# Designing an antibody Fv against ThiS

The target is ThiS from Acetobacteraceae, a small sulfur carrier protein of thiamine biosynthesis. The site considered here spans strands and neighboring loops, with a mix of nonpolar and charged side chains.

Target sequence: MTDTSLAGTRTAPTLRITVNGEALSLAAGVSVAGLLDHLGLPRRKIAVERNLEIVPRSLYDETLLSDGDQIEIVHFIGGG

Starting Fv: VH: QLQLQESGPGLVKPSETLTLTCTVSGGSISNEEDFWVWIRQPPGKGLEWIGHIIFGEFTFYNPSLKSRVTVSVDTSKNQFSLKLNSVAATDTALYYCARFGYLGGAYAFDIWGQGTLVTVSS VL: QSALTQPASVSGSPGQSITISCTGTSSDVRIYDHLSWYQQHPGKAPELMIYKASNRPSGVSDRFSGSKSGNTASLTISGLQAEDEADYYCSSLDSFKRLVFGGGTKLTVL

Predicted complex (target, then binder):
């Protein structure tokens, strides 16, 4: 097995996640709520699935992201 | 404590619209965690998911029924409803409403109504 | 599309252990970490027995246990009793857009 921990230069800790299939890098310690803020998305009219698991809205602030997380976000299309 | 009760007609004629209502008591339909779900069971057969509403806002339907089904919520009455258009004999079933609730890390159908039998017959 | 396959029937004698399988078709087997099991006696609504693949809700006998390996979940009933005779369904979240039930398994206690 090749060593996949060869993240190269010493920089501030980052998370590498996917959001709706697209790669995104964030600072470590970011919550689901922090992700929504980063993306400019509201907390209402949003549903979030993390690693194929629904995240209740009440837990957006407490749910910390991990490196490699796969996030799916659905938000109200059109007027909402 | 939290309870669900289905209500609606027991008999519906072919081609008409079936409307069922689920009344939630002992808790609020307007919470940020739960899904409110309609499920049916034809006589002698298995459970079939019909559709649900997430957080009171987003509705999703079984693809096999999507053209005929609507799920809606009335928060002022603490109720959610099923409307199934153009019914046929194959829509005869026991209809359940259920909560798909968050149980410390995962969702499951933790609360069910008693079920209401709907017969489609001329 | 993920379907959940269960055997149509299983049987056992009082005091024995039996296992009911539930096999999905998804290549991402993490979806089955959230699988749940339901018991339904005739004329009654289903009752939650196992959630999150292996967790028992309060009030469910420790004779009921759940496990999962890859795309297959198992419900095991030890010390089989007459009242365990019922229909059993597995269910999984295919996504927050779609919920899925298995076809059901009739358990007969001989």
């Amino acid at each position: 097995m090749t060593d996949t921990s060869l993240a190269g230069t010493r920089t501030a800790p980052t998370l590498r996640i996917t959001v709706n299939g697209e790669a995104l890098s964030l600072a470590a310690g970011v919550s689901v709520a922090g992700l929504l803020d980063h993306l400019g998305l509201p907390r209402r009219k949003i549903a979030v699935e993390r690693n194929l698991e629904i995240v209740p809205r009440s837990l957006y602030d407490e749910t910390l992201l991990s490196d490699g997380d796969q996030i799916e976000i659905v938000h109200f299309i059109g007027g909402g | 404590q939290l309870q669900l009760q289905e209500s609606g007609p027991g008999l519906v004629k072919p081609s008409e619209t079936l409307t069922l209502t689920c009344t939630v008591s002992g808790g609020s339909i307007s919470n940020e965690e739960d899904f409110w779900v309609w499920i049916r069971q034809p006589p002698g057969k298995g459970l079939e998911w019909i559709g649900h509403i997430i957080f009171g806002e987003f509705t999703f339907y079984n693809p096999s029924l999507k053209s005929r089904v609507t799920v809606s919520v009335d928060t002022s009455k603490n109720q959610f409803s099923l409307k199934l258009n153009s019914v046929a004999a194959t829509d005869t079933a026991l209809y359940y409403c259920a909560r798909f609730g968050y149980l410390g890390g995962a969702y499951a159908f933790d609360i069910w109504g008693q079920g209401t039998l709907v017969t489609v017959s001329s | 599309q993920s379907a959940l396959t269960q055997p149509a029937s299983v049987s056992g004698s009082p005091g024995q252990s039996i296992t009911i399988s539930c096999t999905g078709t998804s290549s991402d087997v993490r979806i089955y970490d959230h699988l749940s099991w339901y018991q339904q006696h005739p004329g009654k609504a289903p009752e939650l027995m196992i959630y999150k693949a292996s967790n028992r809700p309060s009030g469910v006998s420790d004779r009921f246990s759940g496990s999962k390996s890859g795309n297959t979940a198992s419900l095991t009933i030890s010390g089989l009793q007459a009242e365990d005779e019922a229909d059993y369904y597995c269910s999984s979240l295919d996504s927050f857009k779609r919920l899925v039930f298995g076809g059901g398994t009739k358990l007969t206690v001989l």

Numbering is sequential along each chain and follows no antibody scheme. All structures and binding outcomes here come from computation, and none has been measured. Each step modifies the parent sequence, the best design up to that point, and its substitutions are dropped unless stated otherwise.

## Step 1

The heavy chain takes arginine in place of Glu33 (CDR-H1), and the light chain phenylalanine in place of Leu93 (CDR-L3). The starting Fv cannot be placed reliably on the target, so the old contacts are unknown.

The variant scores far above the start and becomes the parent sequence. Heavy Arg33 lies against target Pro56, and light Phe93 against target Leu52. These nonpolar contacts may help seat the Fv, but the credit cannot be divided between the substitutions.

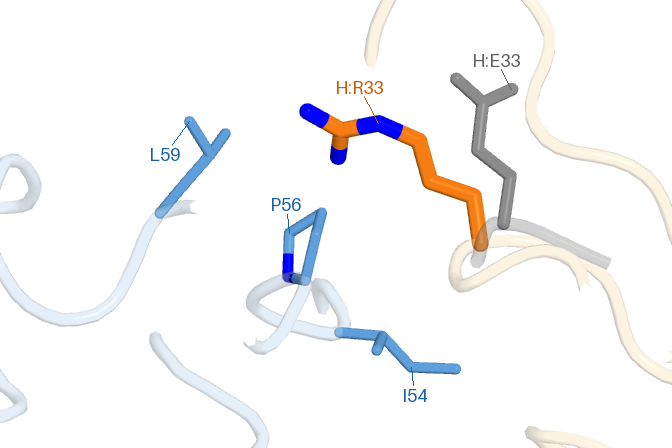
Arginine (orange) in place of heavy Glu33 (gray) near target Ile54, Pro56 and Leu59 (blue), with the old binder overlaid on the new pose. Dashes in these pictures mark polar contacts in a single prediction; the discussion ignores those that don't recur across predictions.

## Step 2

The light chain receives tyrosine in place of Arg30 (CDR-L1) and glycine in place of Ser95 (CDR-L3). The arginine touches target Leu52 and hydrogen-bonds to target Gln70, while the serine grazes target Glu49 and Leu52.

Predicted affinity falls. The tyrosine meets target Asn51 and Leu52 but loses Gln70, the glycine stays peripheral, and heavy Tyr107 no longer rests on target Glu53. The missing hydrogen bond or a more flexible loop could be responsible.

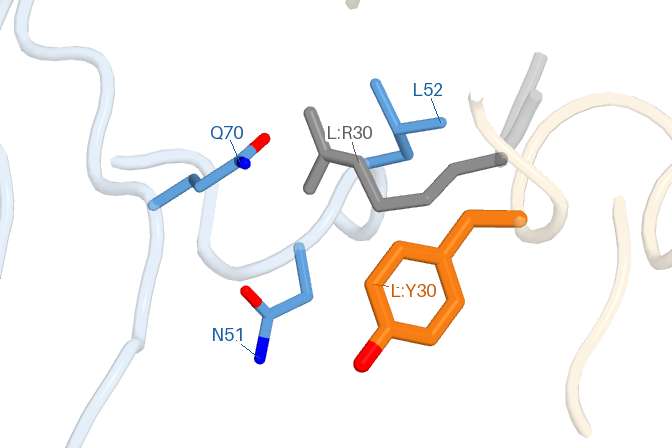
Tyrosine in place of light Arg30, with target Asn51, Leu52 and Gln70.

## Step 3

Isoleucine goes in place of light Phe93, whose ring rests against target Leu52.

The calculation strongly disfavors this substitution and no longer finds a reliable binding geometry. Hydrophobicity alone seems insufficient here, perhaps because a branched aliphatic side chain cannot fill the space of a flat ring.

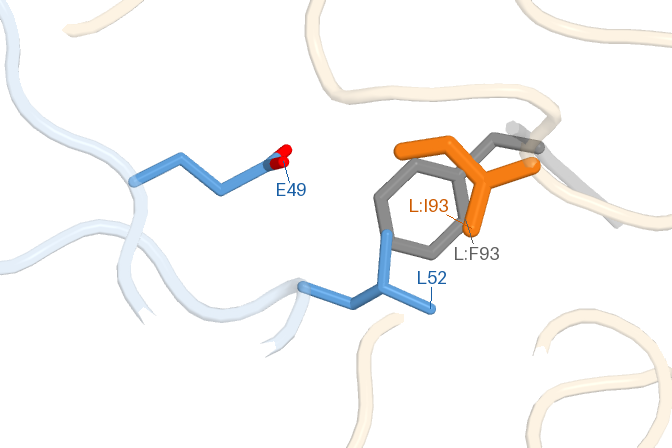
Isoleucine in place of light Phe93, overlaid on the parent pose beside target Glu49 and Leu52.

## Step 4

Tyrosine goes in place of both heavy Phe55 (CDR-H2) and light His34 (CDR-L1). The phenylalanine contacts target Ala47, Ile54 and Arg57, and the histidine contacts target Leu52.

The modelled interface deteriorates sharply, and the pose shifts. Heavy Tyr55 hydrogen-bonds to the backbone of target Arg57 but leaves Ala47 and Ile54, while light Tyr34 adds contact with target Glu53. Heavy Ile54 also parts from target Ile54. New polar contacts, including a salt bridge from heavy Glu32 to target Arg57, apparently cannot repay the lost nonpolar packing, though either substitution could be at fault.

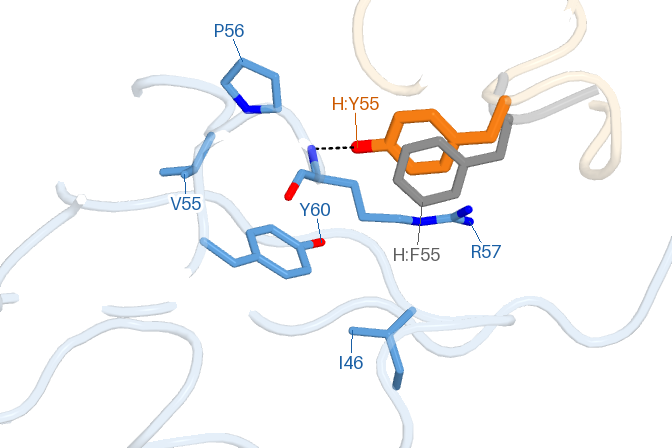
Tyrosine in place of heavy Phe55 near target Ile46, Pro56 and Arg57, with the old binder overlaid on the new pose.

## Step 5

This step puts isoleucine in place of light Phe96 (CDR-L3), which covers target Ala47, Val48, Glu49 and Val74 and hydrogen-bonds through its backbone to that glutamate.

The result scores below the parent sequence. Isoleucine keeps the hydrogen bond and reaches target Ile54, but gives up Ala47 and Val48. Light Lys97 also loses its salt bridge to target Glu72. The broad ring probably spans these strands better and may help position the lysine.

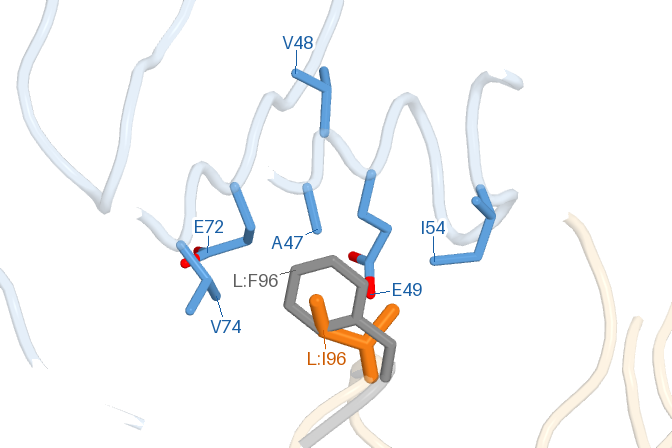
Isoleucine in place of light Phe96, with target Ala47, Val48, Glu49, Ile54, Glu72 and Val74.

## Step 6

The substitutions are isoleucine in place of heavy Tyr107 (CDR-H3) and glutamate in place of light Phe96. The tyrosine lies on target Glu53 and hydrogen-bonds to the backbone of target Ile54, and the phenylalanine covers the strands.

Together they are expected to hurt badly, and no dependable pose emerges. Isoleucine has no side-chain hydrogen-bonding group, and glutamate would bring negative charge near target Glu49 and Glu72. Either could explain the loss.

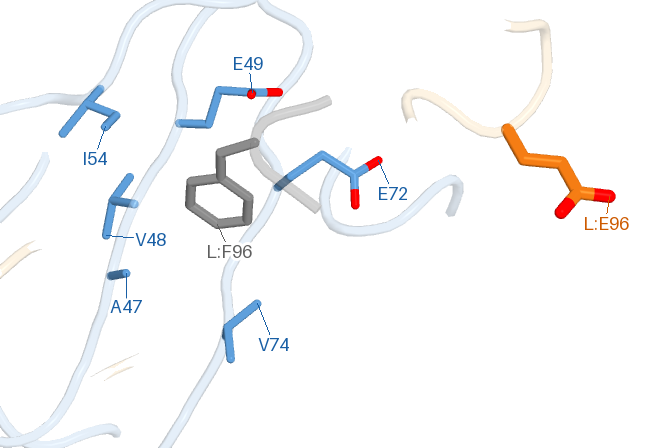
Glutamate in place of light Phe96, overlaid on the parent pose near target Glu49, Glu72 and Val74.

## Step 7

The light chain takes tryptophan in place of His34, which touches target Leu52.

Predicted affinity falls steeply. Yet tryptophan touches target Leu52 and Glu53, light Ile31 gains target Leu52, and light Phe96 gains target Ile54. These added contacts do not explain the result. Crowding near target Glu53 is possible, and would also fit the tyrosine in step 4.

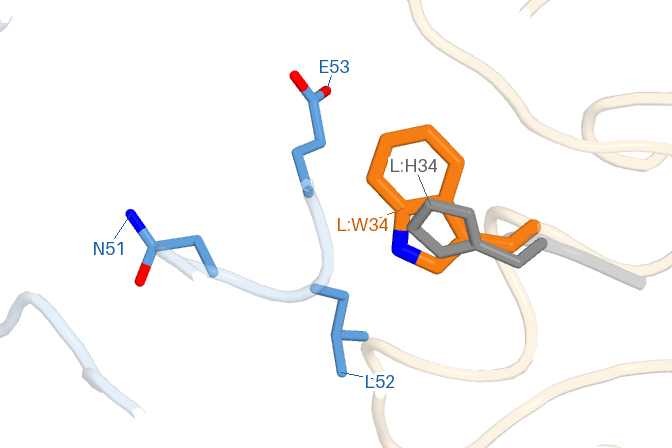
Tryptophan in place of light His34, with target Asn51, Leu52 and Glu53.

## Step 8

CDR-H2 receives aspartate in place of heavy Glu57 and tyrosine in place of heavy Phe58. The glutamate forms a salt bridge with target Arg57, and the phenylalanine sits against target Lys45, Ile46, Ala47 and Phe76.

The pair is disfavored by the calculation. Aspartate bridges target Arg44 and Arg57, and tyrosine hydrogen-bonds to the target backbone at Lys45 and Ile46. However, the ring leaves target Ala47, and heavy Ile54 loses target Ile54. Polar groups must shed water to pair up, so the new bonds may be worth less than the lost packing.

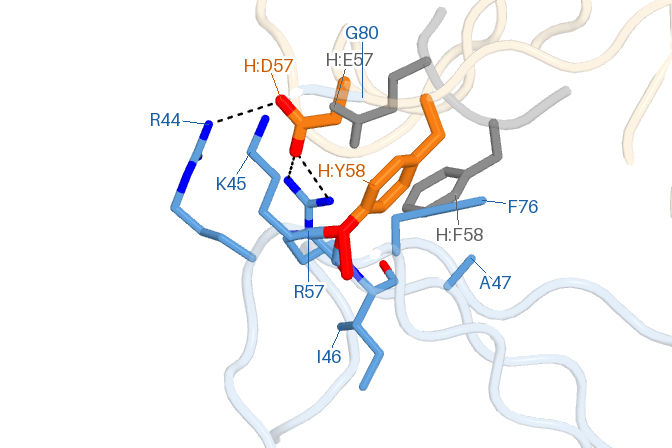
Aspartate in place of heavy Glu57 and tyrosine in place of heavy Phe58, with target Arg44, Lys45, Ile46, Ala47, Arg57 and Phe76.

## Step 9

In the light chain, valine goes in place of Phe93 and lysine in place of Phe96. The old rings contact target Leu52 and the strands, respectively.

This variant scores far below the parent sequence and cannot be placed with confidence. That fits steps 3 and 5, where removing either ring alone is unfavorable. Any attraction between lysine and the nearby target glutamates seems too weak to compensate.

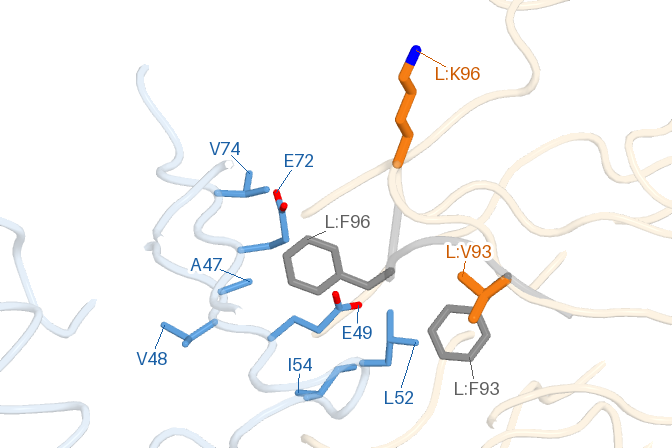
Valine in place of light Phe93 and lysine in place of light Phe96, overlaid on the parent pose near target Glu49, Leu52, Glu72 and Val74.

## Step 10

Tyrosine in place of heavy Phe58 is combined with lysine in place of light Phe96. Both phenylalanines touch the target surface around Ala47.

The modelled interface deteriorates severely, leaving no trustworthy pose. Adding a hydroxyl and a charge probably suits this largely nonpolar patch poorly, although neither substitution is tested alone.

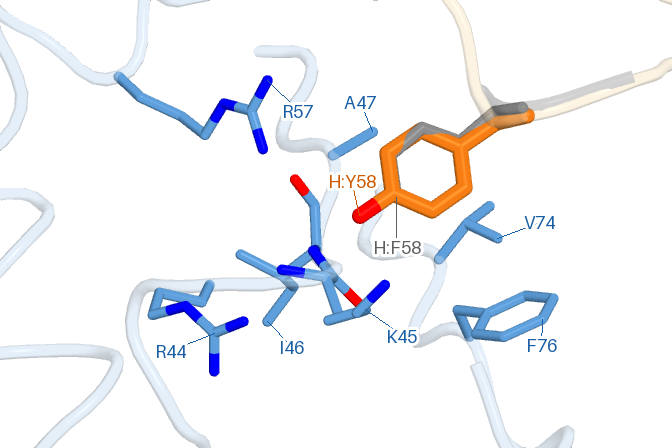
Tyrosine in place of heavy Phe58, overlaid on the parent pose near target Lys45, Ile46, Ala47 and Phe76.

## Step 11

Tyrosine goes in place of heavy Arg33, which touches target Pro56, and isoleucine in place of light Phe93, which touches target Leu52.

The calculation heavily disfavors the combination, and the binding geometry becomes uncertain. The isoleucine does this alone in step 3, so little can be inferred about the tyrosine.

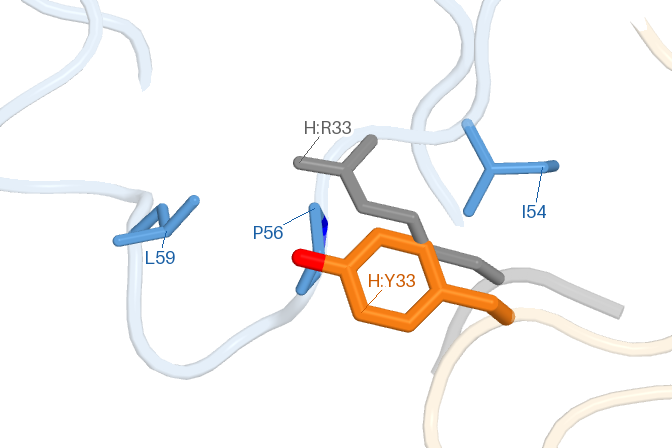
Tyrosine in place of heavy Arg33, with target Ile54, Pro56 and Leu59.

## Step 12

The heavy chain takes tyrosine in place of Phe35 (CDR-H1), whose ring meets target Ile54.

Predicted affinity rises, and the substitution joins the parent sequence. The ring still meets target Ile54, while heavy Glu32 loses some contact with target Arg57. The hydroxyl makes no evident bond to the target, so the contacts leave the gain unexplained.

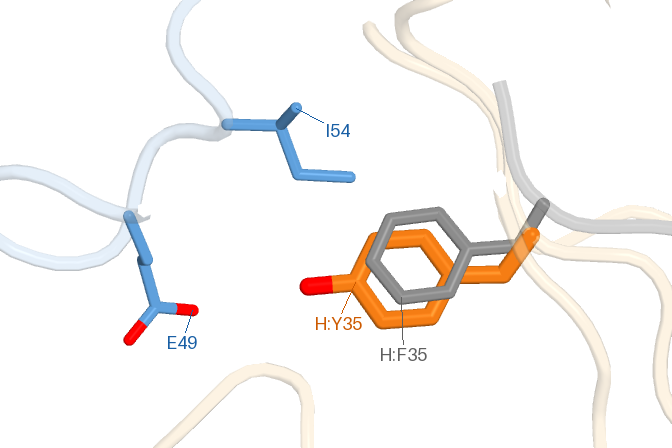
Tyrosine in place of heavy Phe35, with target Glu49 and Ile54.

## Step 13

Leucine goes in place of light Tyr32 (CDR-L1), which has no consistent contact with the target.

The substitution is expected to help and is carried forward. Leucine makes no consistent contact either, and light Arg30 loses a hydrogen bond to target Asn51. The benefit may be indirect, perhaps through the shape of CDR-L1.

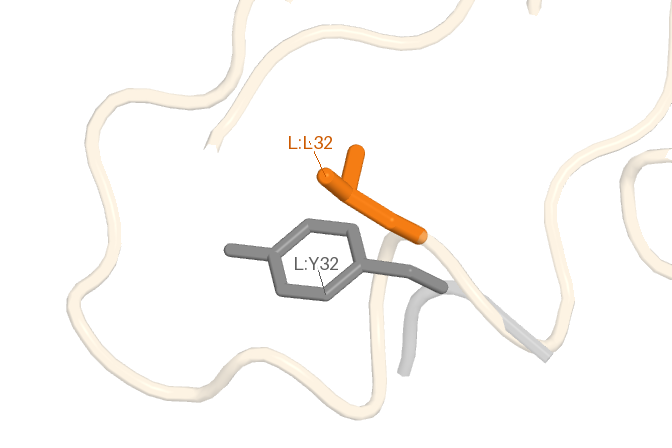
Leucine in place of light Tyr32, with no target residue near enough to show.

## Step 14

This step puts tyrosine in place of heavy Ile54 (CDR-H2) and valine in place of light Asp94 (CDR-L3). The isoleucine contacts the target's own Ile54, and the aspartate only brushes target Leu52.

The variant scores far below the parent sequence, with no reliable placement. Tyrosine may be too bulky, or the aspartate may support its loop, and the effects cannot be separated.

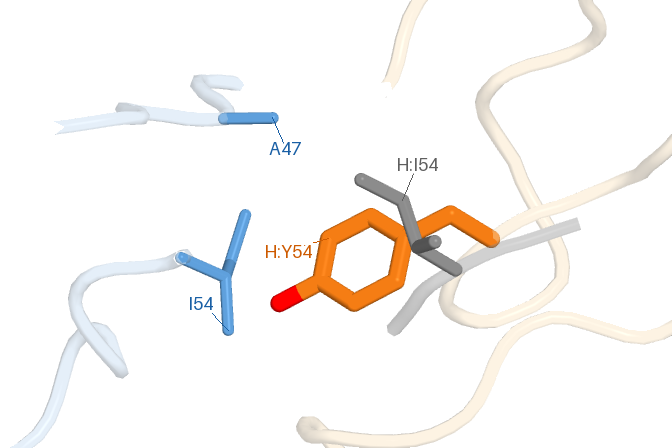
Tyrosine in place of heavy Ile54, with target Ala47 and Ile54.

## Step 15

The light chain receives methionine in place of Phe96 and serine in place of Lys97. In the current parent sequence, the ring covers target Ala47, Val48, Glu49, Glu72 and Val74. The lysine forms a salt bridge with target Glu72 and leans on Val74.

Predicted affinity falls a long way. Methionine keeps the ring's contacts except target Val48, but serine makes no lasting contact, and heavy Tyr107 slips off target Glu53. The lost salt bridge, also seen in step 5, may contribute alongside the missing ring.

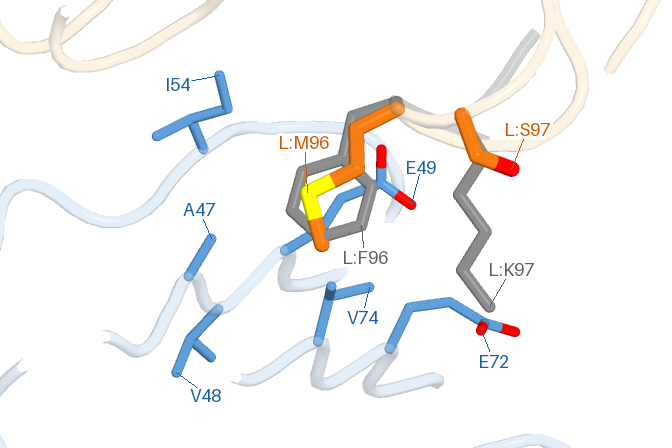
Methionine in place of light Phe96 and serine in place of light Lys97, with target Ala47, Val48, Glu49, Glu72 and Val74.

## The resulting design

The best design comes from step 13 and carries heavy Arg33 and Tyr35 with light Leu32 and Phe93. It scores far above the start, and its interface is predicted with moderate confidence.

Final Fv: VH: QLQLQESGPGLVKPSETLTLTCTVSGGSISNERDYWVWIRQPPGKGLEWIGHIIFGEFTFYNPSLKSRVTVSVDTSKNQFSLKLNSVAATDTALYYCARFGYLGGAYAFDIWGQGTLVTVSS VL: QSALTQPASVSGSPGQSITISCTGTSSDVRILDHLSWYQQHPGKAPELMIYKASNRPSGVSDRFSGSKSGNTASLTISGLQAEDEADYYCSSFDSFKRLVFGGGTKLTVL

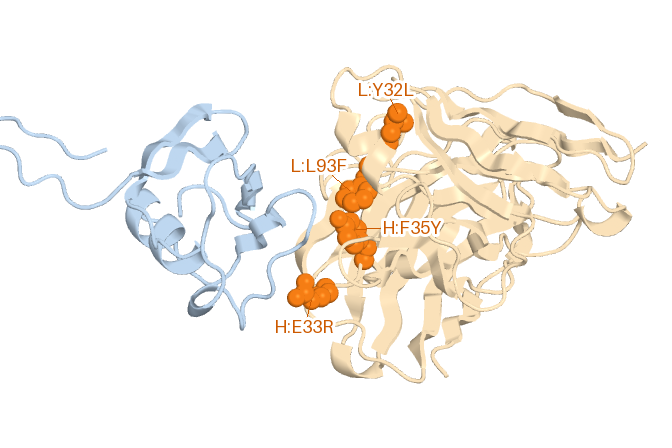
The final complex, with the target pale blue, the binder pale orange and side chains that differ from the start as orange spheres.

## What this target wants from a binder

The predictions favor aromatic cover over the site's nonpolar surface. The clearest cases are light Phe93 on target Leu52 and light Phe96 across the strands, since each outscores isoleucine in a single substitution. Heavy Tyr35, Ile54 and Phe55 gather around target Ile54, with tyrosine preferred to phenylalanine at heavy position 35. Heavy Phe58 and Phe60 extend the cover to target Val74, and heavy Arg33 rests on target Pro56. Away from direct contact, leucine is favored over tyrosine at light position 32.

The favored design also keeps complementary polar partners: light Lys97 with target Glu72, heavy Glu57 with target Arg57, and light Arg30 with target Gln70. Heavy Glu32 hydrogen-bonds to target Ser58, and heavy Tyr102 and Tyr107 meet target Glu53.

The calculations argue against replacing the CDR-L3 phenylalanines or enlarging light His34. On the weaker evidence of paired substitutions, they also discourage tyrosine at heavy positions 54, 55 and 58 and the removal of light Lys97. Extra contacts or hydrogen bonds do not by themselves raise predicted affinity, particularly when nonpolar packing is lost in exchange.